# Antibody substitutions against a putative Se/S carrier protein-like domain

The target is a putative Se/S carrier protein-like domain-containing protein from a Fermentibacteria bacterium: MADHLYMIFKSMTHVLSAERTARKSGIFCRMVPIPREISTDCGMCISVKTQDGPAFLDAVKEKGLEPERVEEHEGSGPKSRCYYS

The starting binder is an antibody Fv: VH: EVQLVESGPGLVKPSETLSLTCTVSRFSISDNFWTWIRQPPGKGLEWIGGIYYNGATDYSSWAKSRVTISVDTSKNQFSLKLSSVTAADTAVYYCARLYYDPEELVLYFDLWGQGTLVTVSS VL: DIQMTQSPSSLSASVGDRVTITCQSIKSPKILFLGWYQQKPGKAPKLLIYETDNLESGVPSRFSGSGSGTDFTLTISSLQPEDFATYYCAGLDSSSGDITFGQGTKVEIK

A model of the two together, with the target as the first chain:
């Protein structure tokens, strides 16, 4: 069982909004680079503890924010640089 | 003391590419989200898109087919290219920071450049 | 195509008047992080209010904001000579992720 989830959103502004929204609701999460195994596109997503996944989703849905994809992972991913294509 | 400064050609011919650079001083570009906003003469503000310091980009729905935004952290600069311009692209172009801090729970435009007029004309 | 509509587009008022400007999104389910910005001719916009109703540091208390969802209001309780400017709302459309501005409201001296 993975201990964290990656919450993948379709834009950078959604990621910023979702992290801010969740933290205001008392749900700890962190913006992290999307792992290359999940996407070759340069981007950010949100890492949240698996146990907080449902609460995170409820909080962001109230603001009209939904991730387009949720992926499992072990711990917070390392930060990485993005390169333009 | 100017913190964000737009630079680039003030006149661009139709069908060509508009190219601007924003130079950030007294702040490191290695944090936050850096954006381009334009204002046609006598009209309102229009968001073009932005770039997170790590290179992740986000473009407004109207702009994404024509816009490229890039960042050069070693020069503390980010740039805008808008292709296939027409007279409708004549505007004052601003660079701005969308200040984000999840611990302070804030998200707003806090720093703006002075703006630079770009005219699209034959 | 999601836009925010400000009302009125312009108004004329006297010093001391109460001014109310509205900002509405009809097509978006929610606008997040709604802010109000003041712009004077030849200048970049200046933040007045962030996240609907939070007054930015150094902004006079005669400015206030309210609203939620798709409908927002900026109020100037007693207009002062330095308040003649154009005002913009701005926020994030939760559906598209676009940052969107109202078309602006010009406040002129009567």

The site centres on a target helix spanning M12 to K24, with hydrophobic and small polar residues at one end and charges at the other. The strand residues M31 and M44 lie on one side, and K63, G64 and L65 on the other.

All structures and outcomes here come from computation, not measurement. Numbering is sequential along each chain rather than by an antibody scheme. Binder residues are labelled heavy-chain or light-chain, and unlabelled residues are the target's. Each candidate is compared with the parent, the best design so far.

## Heavy-chain Y100→D + light-chain L32→I + F33→Y

Would these substitutions be expected to raise or lower binding?

Result: Raise it, most likely. In CDR-H3, heavy-chain Y100 packs against L16 and E19 and hydrogen-bonds to E19. Aspartate instead forms a salt bridge with R20, although it sits near the like-charged E19. In CDR-L1, light-chain I32 keeps leucine's contacts with K63 and L65. Light-chain Y33 retains the ring's packing on S17 and R20 and adds hydrogen bonds to the side chain and backbone of T21. The new polar pairings may help, but credit cannot be divided. All three substitutions carry forward.

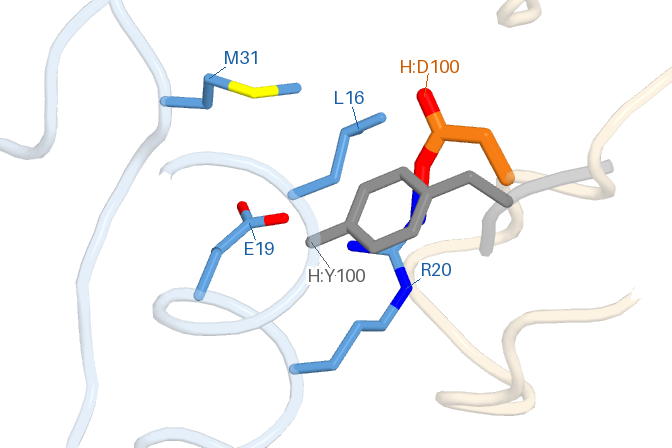
Heavy-chain Y100→D near L16, E19 and R20, with the old side chain gray, the new one orange and target residues blue. Dashes in these pictures mark polar contacts in a single prediction; the text goes by what most predictions agree on, which may be fewer bonds.

## Light-chain I32→Y

Will the target be bound less tightly after this substitution?

Result: Yes, much less tightly, by prediction. Isoleucine rests against K63 and L65, whereas tyrosine yields no reliable model of the complex. Its long, rigid ring may not fit there.

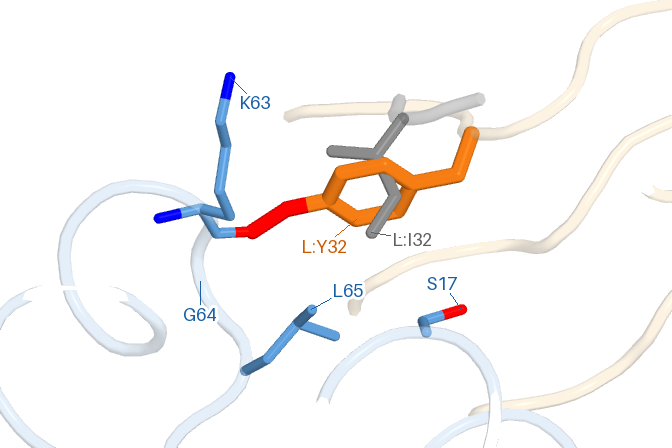
Light-chain I32→Y beside K63, G64 and L65.

## Heavy-chain F33→I + light-chain L92→Y + S95→A

Is this combination expected to enhance or reduce affinity?

Result: It is expected to reduce it sharply. In the parent, heavy-chain F33 in CDR-H1 covers M12, T13 and L16. In CDR-L3, light-chain L92 touches T13, and light-chain S95 makes backbone hydrogen bonds with K10 and H14. The candidate cannot be placed with confidence. Reshaping two neighbours of T13 may spoil the fit, but no substitution is isolated.

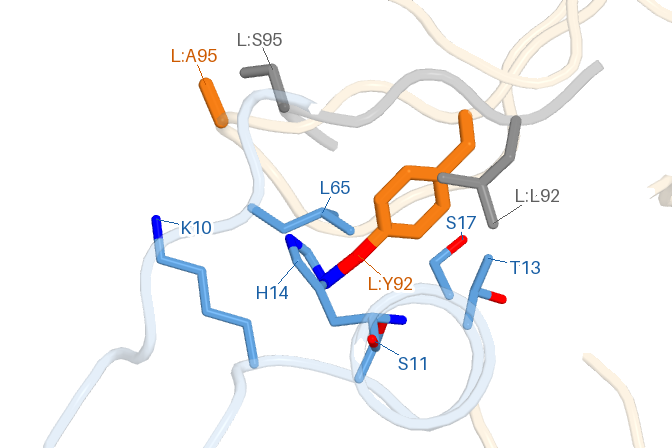
Light-chain L92→Y + S95→A near K10, T13 and H14.

## Heavy-chain A56→V + L105→W + light-chain I99→Y

Do these substitutions affect how the binder binds?

Result: They seem to: predicted binding weakens greatly. In the parent, heavy-chain A56 meets G43, heavy-chain L105 lies along R20, R23 and K24, and light-chain I99 touches T13. All three side chains grow, so crowding is plausible, though no dependable structure shows where.

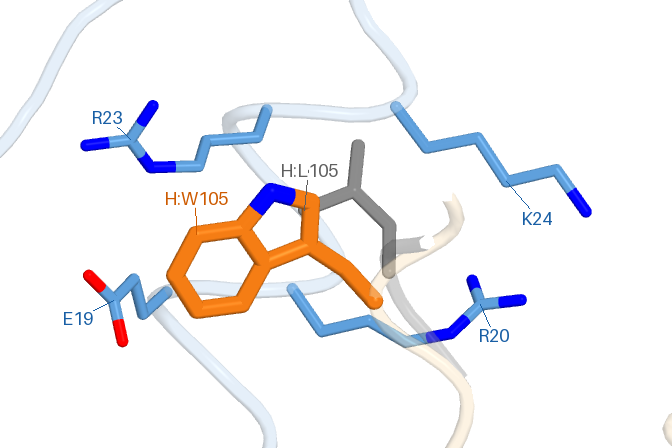
Heavy-chain L105→W near R20, R23 and K24.

## Heavy-chain D58→L + D100→E + L107→M

Relative to the parent, should binding rise or fall?

Result: It is predicted to fall steeply, and the binding mode becomes uncertain. Heavy-chain D58 in CDR-H2 packs against S11 and M12 and accepts a hydrogen bond from the T13 backbone, which a leucine side chain cannot do. The other substitutions lengthen the residues facing R20 and S17, so any of the three could contribute.

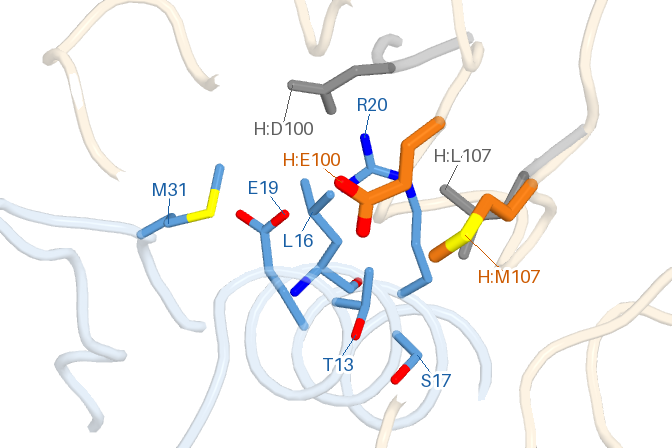
Heavy-chain D100→E + L107→M, laid onto the parent's pose, near L16, S17, E19 and R20.

## Heavy-chain Y52→F + D100→Y + light-chain S94→V

Does this candidate hold the target less tightly?

Result: No, about equally tightly in the prediction. Heavy-chain F52 keeps M12 and M44 but loses M31. Heavy-chain Y100 trades the R20 salt bridge for packing on L16 and M31 and a hydrogen bond to E19. Light-chain V94 packs against S17 and L65, giving up serine's hydrogen bonds with H14, K63 and G64. Gains may offset losses, and the parent stays.

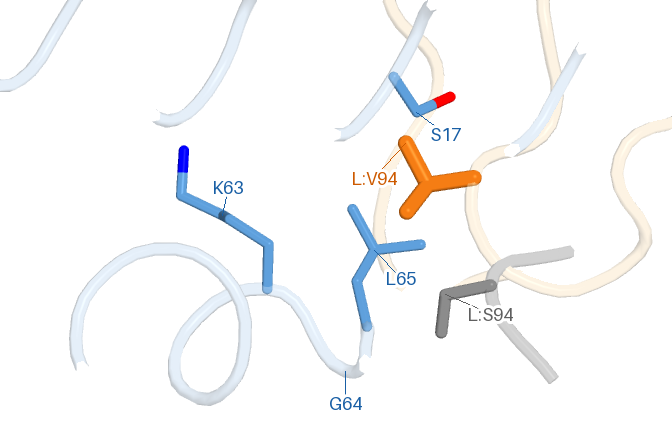
Light-chain S94→V among S17, K63, G64 and L65.

## Heavy-chain D100→H

Is histidine here expected to be affinity-enhancing or affinity-reducing?

Result: It is expected to be reducing. Histidine touches L16 and hydrogen-bonds to E19, but aspartate's salt bridge with R20 disappears, as does the bond from light-chain S95 to H14. Tyrosine also lacks that bridge and is tolerated alongside other substitutions, so charge alone may not explain the drop.

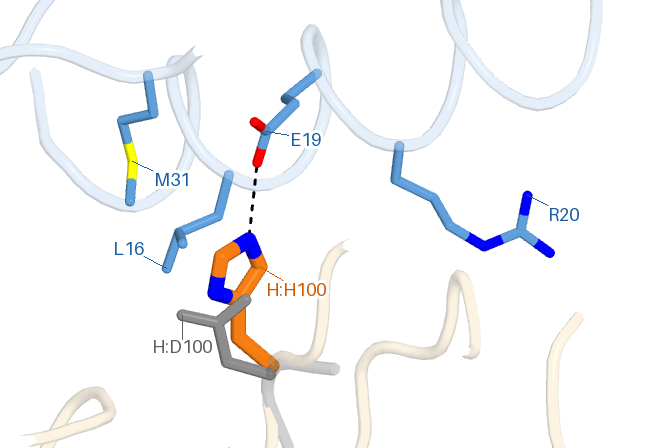
Heavy-chain D100→H near L16, E19 and R20.

## Light-chain I32→A

Does alanine at this position affect binding?

Result: It seems to: modelled binding becomes far weaker. Alanine leaves K63 and L65 and only grazes S17, while light-chain S94 and S95 lose hydrogen bonds to G64 and H14. Taken with the tyrosine result, this suggests a space suited to a medium-sized aliphatic side chain.

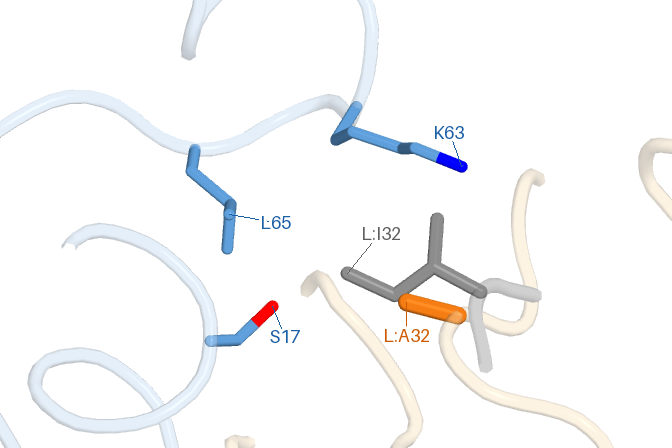
Light-chain I32→A with S17, K63 and L65.

## Heavy-chain N54→Y

Would this substitution be expected to raise or lower binding?

Result: Neither; it would likely leave binding unchanged. Both asparagine and tyrosine lie against M44 at this CDR-H2 position. The larger ring finds no additional partner, and the substitution is not kept.

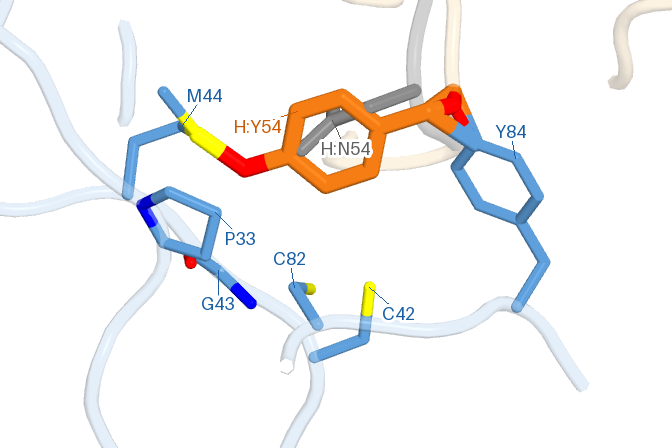
Heavy-chain N54→Y near C42, M44 and C82.

## Heavy-chain L107→I

Will this isomer swap loosen the hold on the target?

Result: Yes, the hold is predicted to loosen. Leucine packs against S17, whereas isoleucine touches R20 instead. Branching closer to the backbone may keep the side chain from reaching the small serine on the helix face.

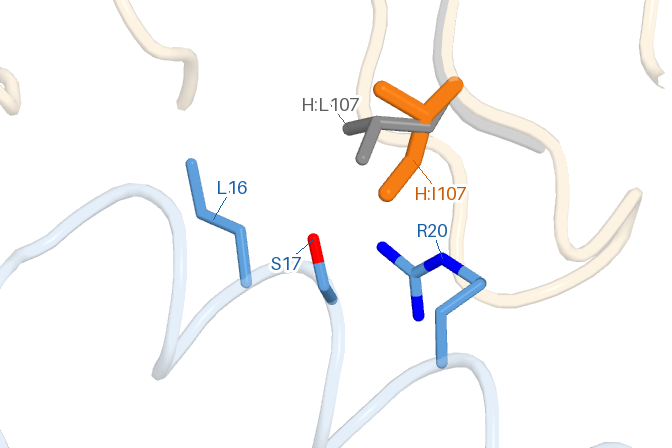
Heavy-chain L107→I near L16, S17 and R20.

## Light-chain L92→F

Should phenylalanine here enhance or reduce affinity?

Result: It is expected to reduce it. The ring keeps leucine's contact with T13 and adds H14, S17 and L65. However, heavy-chain F33 loses T13, heavy-chain L107 loses S17, and light-chain S94 loses its bond to G64. The extra bulk appears to gain contacts at its neighbours' expense.

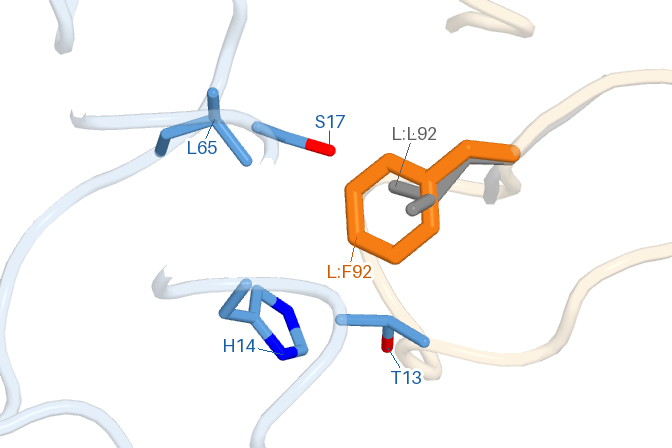
Light-chain L92→F among T13, H14, S17 and L65.

## Light-chain G97→L

Does adding a side chain here change binding?

Result: It seems to: predicted binding drops severely, and no trustworthy complex emerges. This CDR-L3 glycine hydrogen-bonds through its backbone to T13 and H14. A side chain may obstruct that close approach or disfavor the loop shape it needs.

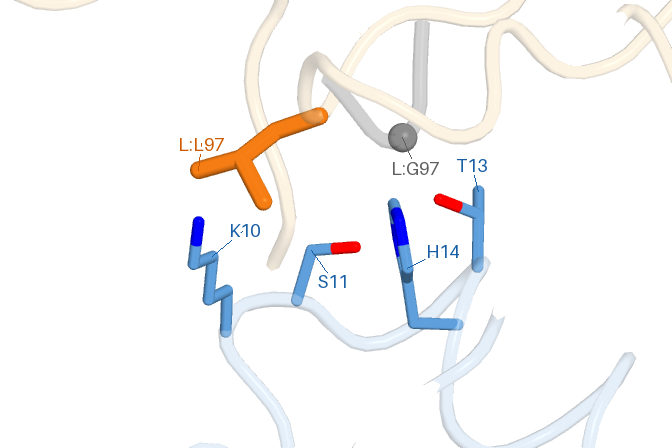
Light-chain G97→L near S11, T13 and H14.

## Heavy-chain Y52→F + D58→N + light-chain G97→Y

Is binding likely to go up or down with this set?

Result: Down by a wide margin, most likely, with no settled placement on the target. Heavy-chain Y52, which covers M12, M31 and M44, loses its hydroxyl, and heavy-chain D58 loses its charge beside T13. Replacing light-chain G97 is a natural suspect given the leucine result, but the effects are not separated.

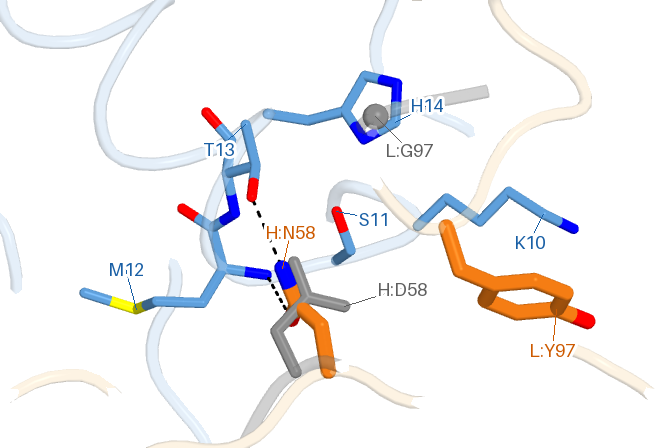
Heavy-chain D58→N + light-chain G97→Y near S11, M12, T13 and H14.

## Light-chain E51→Q

Will the target be bound less tightly with glutamine here?

Result: Yes, less tightly, according to the prediction. This CDR-L2 glutamate forms a salt bridge with K24, which glutamine only brushes. The two side chains are similar in size, so the lost charge is the likely cause.

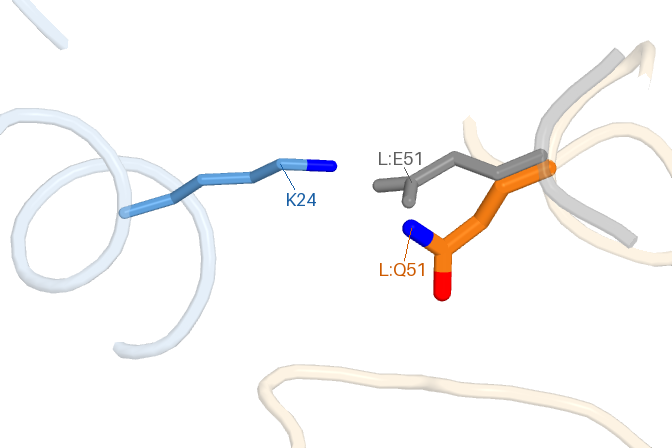
Light-chain E51→Q beside K24.

## Heavy-chain L105→G

Is glycine here expected to be affinity-enhancing or affinity-reducing?

Result: It is expected to be enhancing. Leucine packs along R20, R23 and K24 and makes a backbone hydrogen bond with K24, while glycine has only slight contact with R20. CDR-H3 rearranges its contacts: heavy-chain P102 gains packing on E19 and a backbone hydrogen bond to R20, as heavy-chain D100 and V106 lose their polar links to that arginine. Glycine's flexibility may let the loop settle more favorably around R20. This candidate becomes the parent.

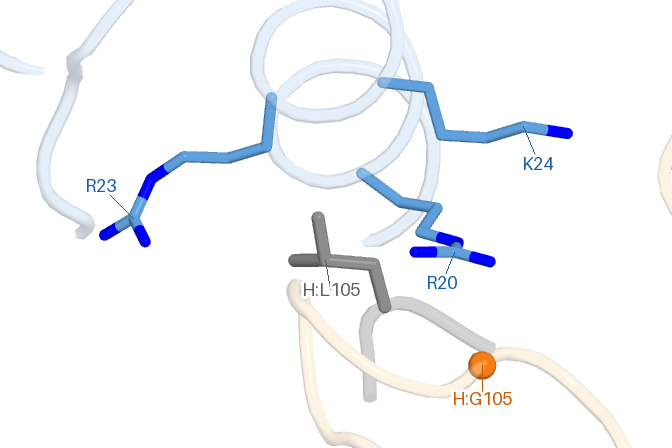
Heavy-chain L105→G near R20, R23 and K24.

## Light-chain Y33→H

Does the smaller ring affect binding?

Result: It seems to: computed binding weakens. Tyrosine packs on S17 and R20 and hydrogen-bonds to T21, and histidine replaces all this with a hydrogen bond to S17. It is probably too short to reach T21. The salt bridge between heavy-chain D100 and R20 returns, apparently without making up the loss.

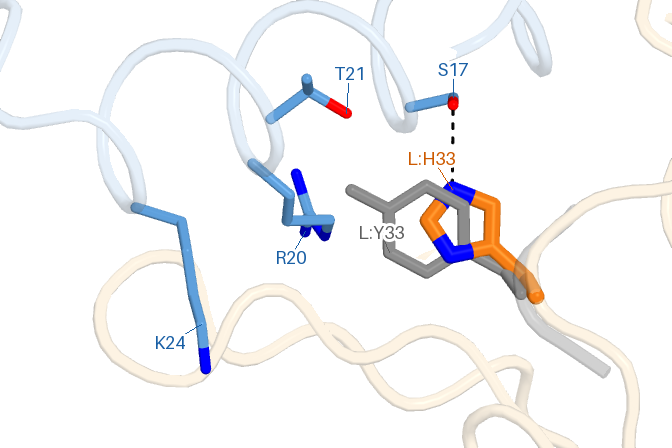
Light-chain Y33→H near S17, R20 and T21.

## Heavy-chain D58→G + light-chain S95→T + G97→F

Would this combination be expected to raise or lower binding?

Result: Lower it greatly, most likely. Heavy-chain G58 gives up aspartate's hydrogen bonds to M12 and T13, and light-chain T95 loses serine's backbone bond to K10. Light-chain F97 keeps the bond to T13 but now packs on H14, S17 and L65. The binder shifts on the target, suggesting that the lost bonds help position it, though no single substitution can be blamed.

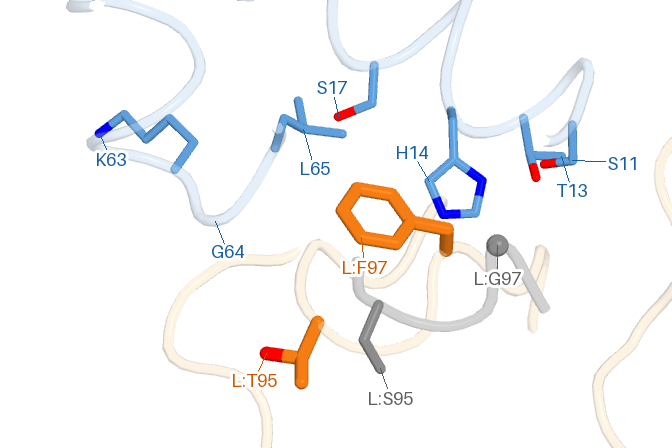
Light-chain S95→T + G97→F near T13, H14, S17 and L65.

## Heavy-chain Y52→L + N54→G + light-chain Y33→N

Will these smaller side chains bind the target less tightly?

Result: Yes, far less tightly in the model. Heavy-chain L52 only skims M12, M31 and M44, which tyrosine covers, and heavy-chain position 54 makes little contact before or after. Light-chain N33, like histidine, bonds to S17 and misses T21. Heavy-chain P102, E103 and E104 also lose their backbone bonds to R20. Removing both rings plausibly matters, but their shares are unknown.

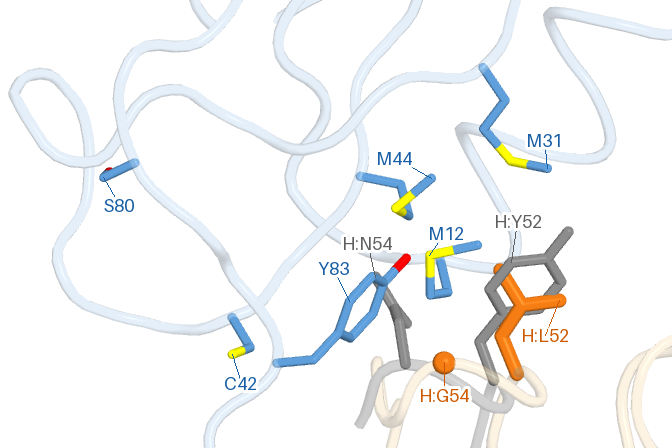
Heavy-chain Y52→L + N54→G near M12, M31 and M44.

## What the predictions favor

The best design carries heavy-chain Y100→D + L105→G and light-chain L32→I + F33→Y. It has a confidently modelled interface and is predicted to bind better than the starting antibody.

Its sequence is: VH: EVQLVESGPGLVKPSETLSLTCTVSRFSISDNFWTWIRQPPGKGLEWIGGIYYNGATDYSSWAKSRVTISVDTSKNQFSLKLSSVTAADTAVYYCARLYDDPEEGVLYFDLWGQGTLVTVSS VL: DIQMTQSPSSLSASVGDRVTITCQSIKSPKIIYLGWYQQKPGKAPKLLIYETDNLESGVPSRFSGSGSGTDFTLTISSLQPEDFATYYCAGLDSSSGDITFGQGTKVEIK

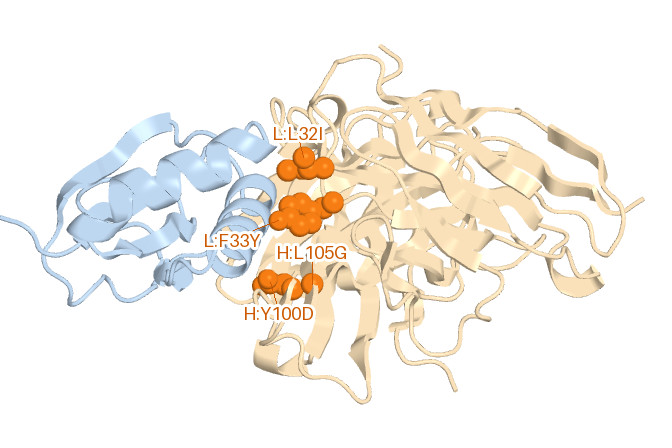
The final complex, with the target pale blue, the binder pale orange and side chains that differ from the start as orange spheres.

Around M12, T13 and H14, the predictions favor a close fit rich in backbone hydrogen bonds, with glycine at light-chain 97 and leucine at light-chain 92. The best design also keeps heavy-chain D58 against T13 and the rings of heavy-chain F33 and Y52 against M12, although these are altered only in combinations.

Along the helix, they favor leucine at heavy-chain 107 against S17, a tyrosine reaching T21 at light-chain 33, and a negative charge facing K24 at light-chain 51. Glycine at heavy-chain 105 suits a loop that meets R20 through its backbone. At heavy-chain 100, aspartate fares better than histidine, though its salt bridge appears dispensable. The K63 and L65 patch prefers a medium aliphatic residue at light-chain 32, while heavy-chain 54 accepts asparagine or tyrosine.

The predictions argue against adding bulk near T13 and H14, making light-chain 32 much larger or smaller, shortening light-chain 33, or neutralizing light-chain 51.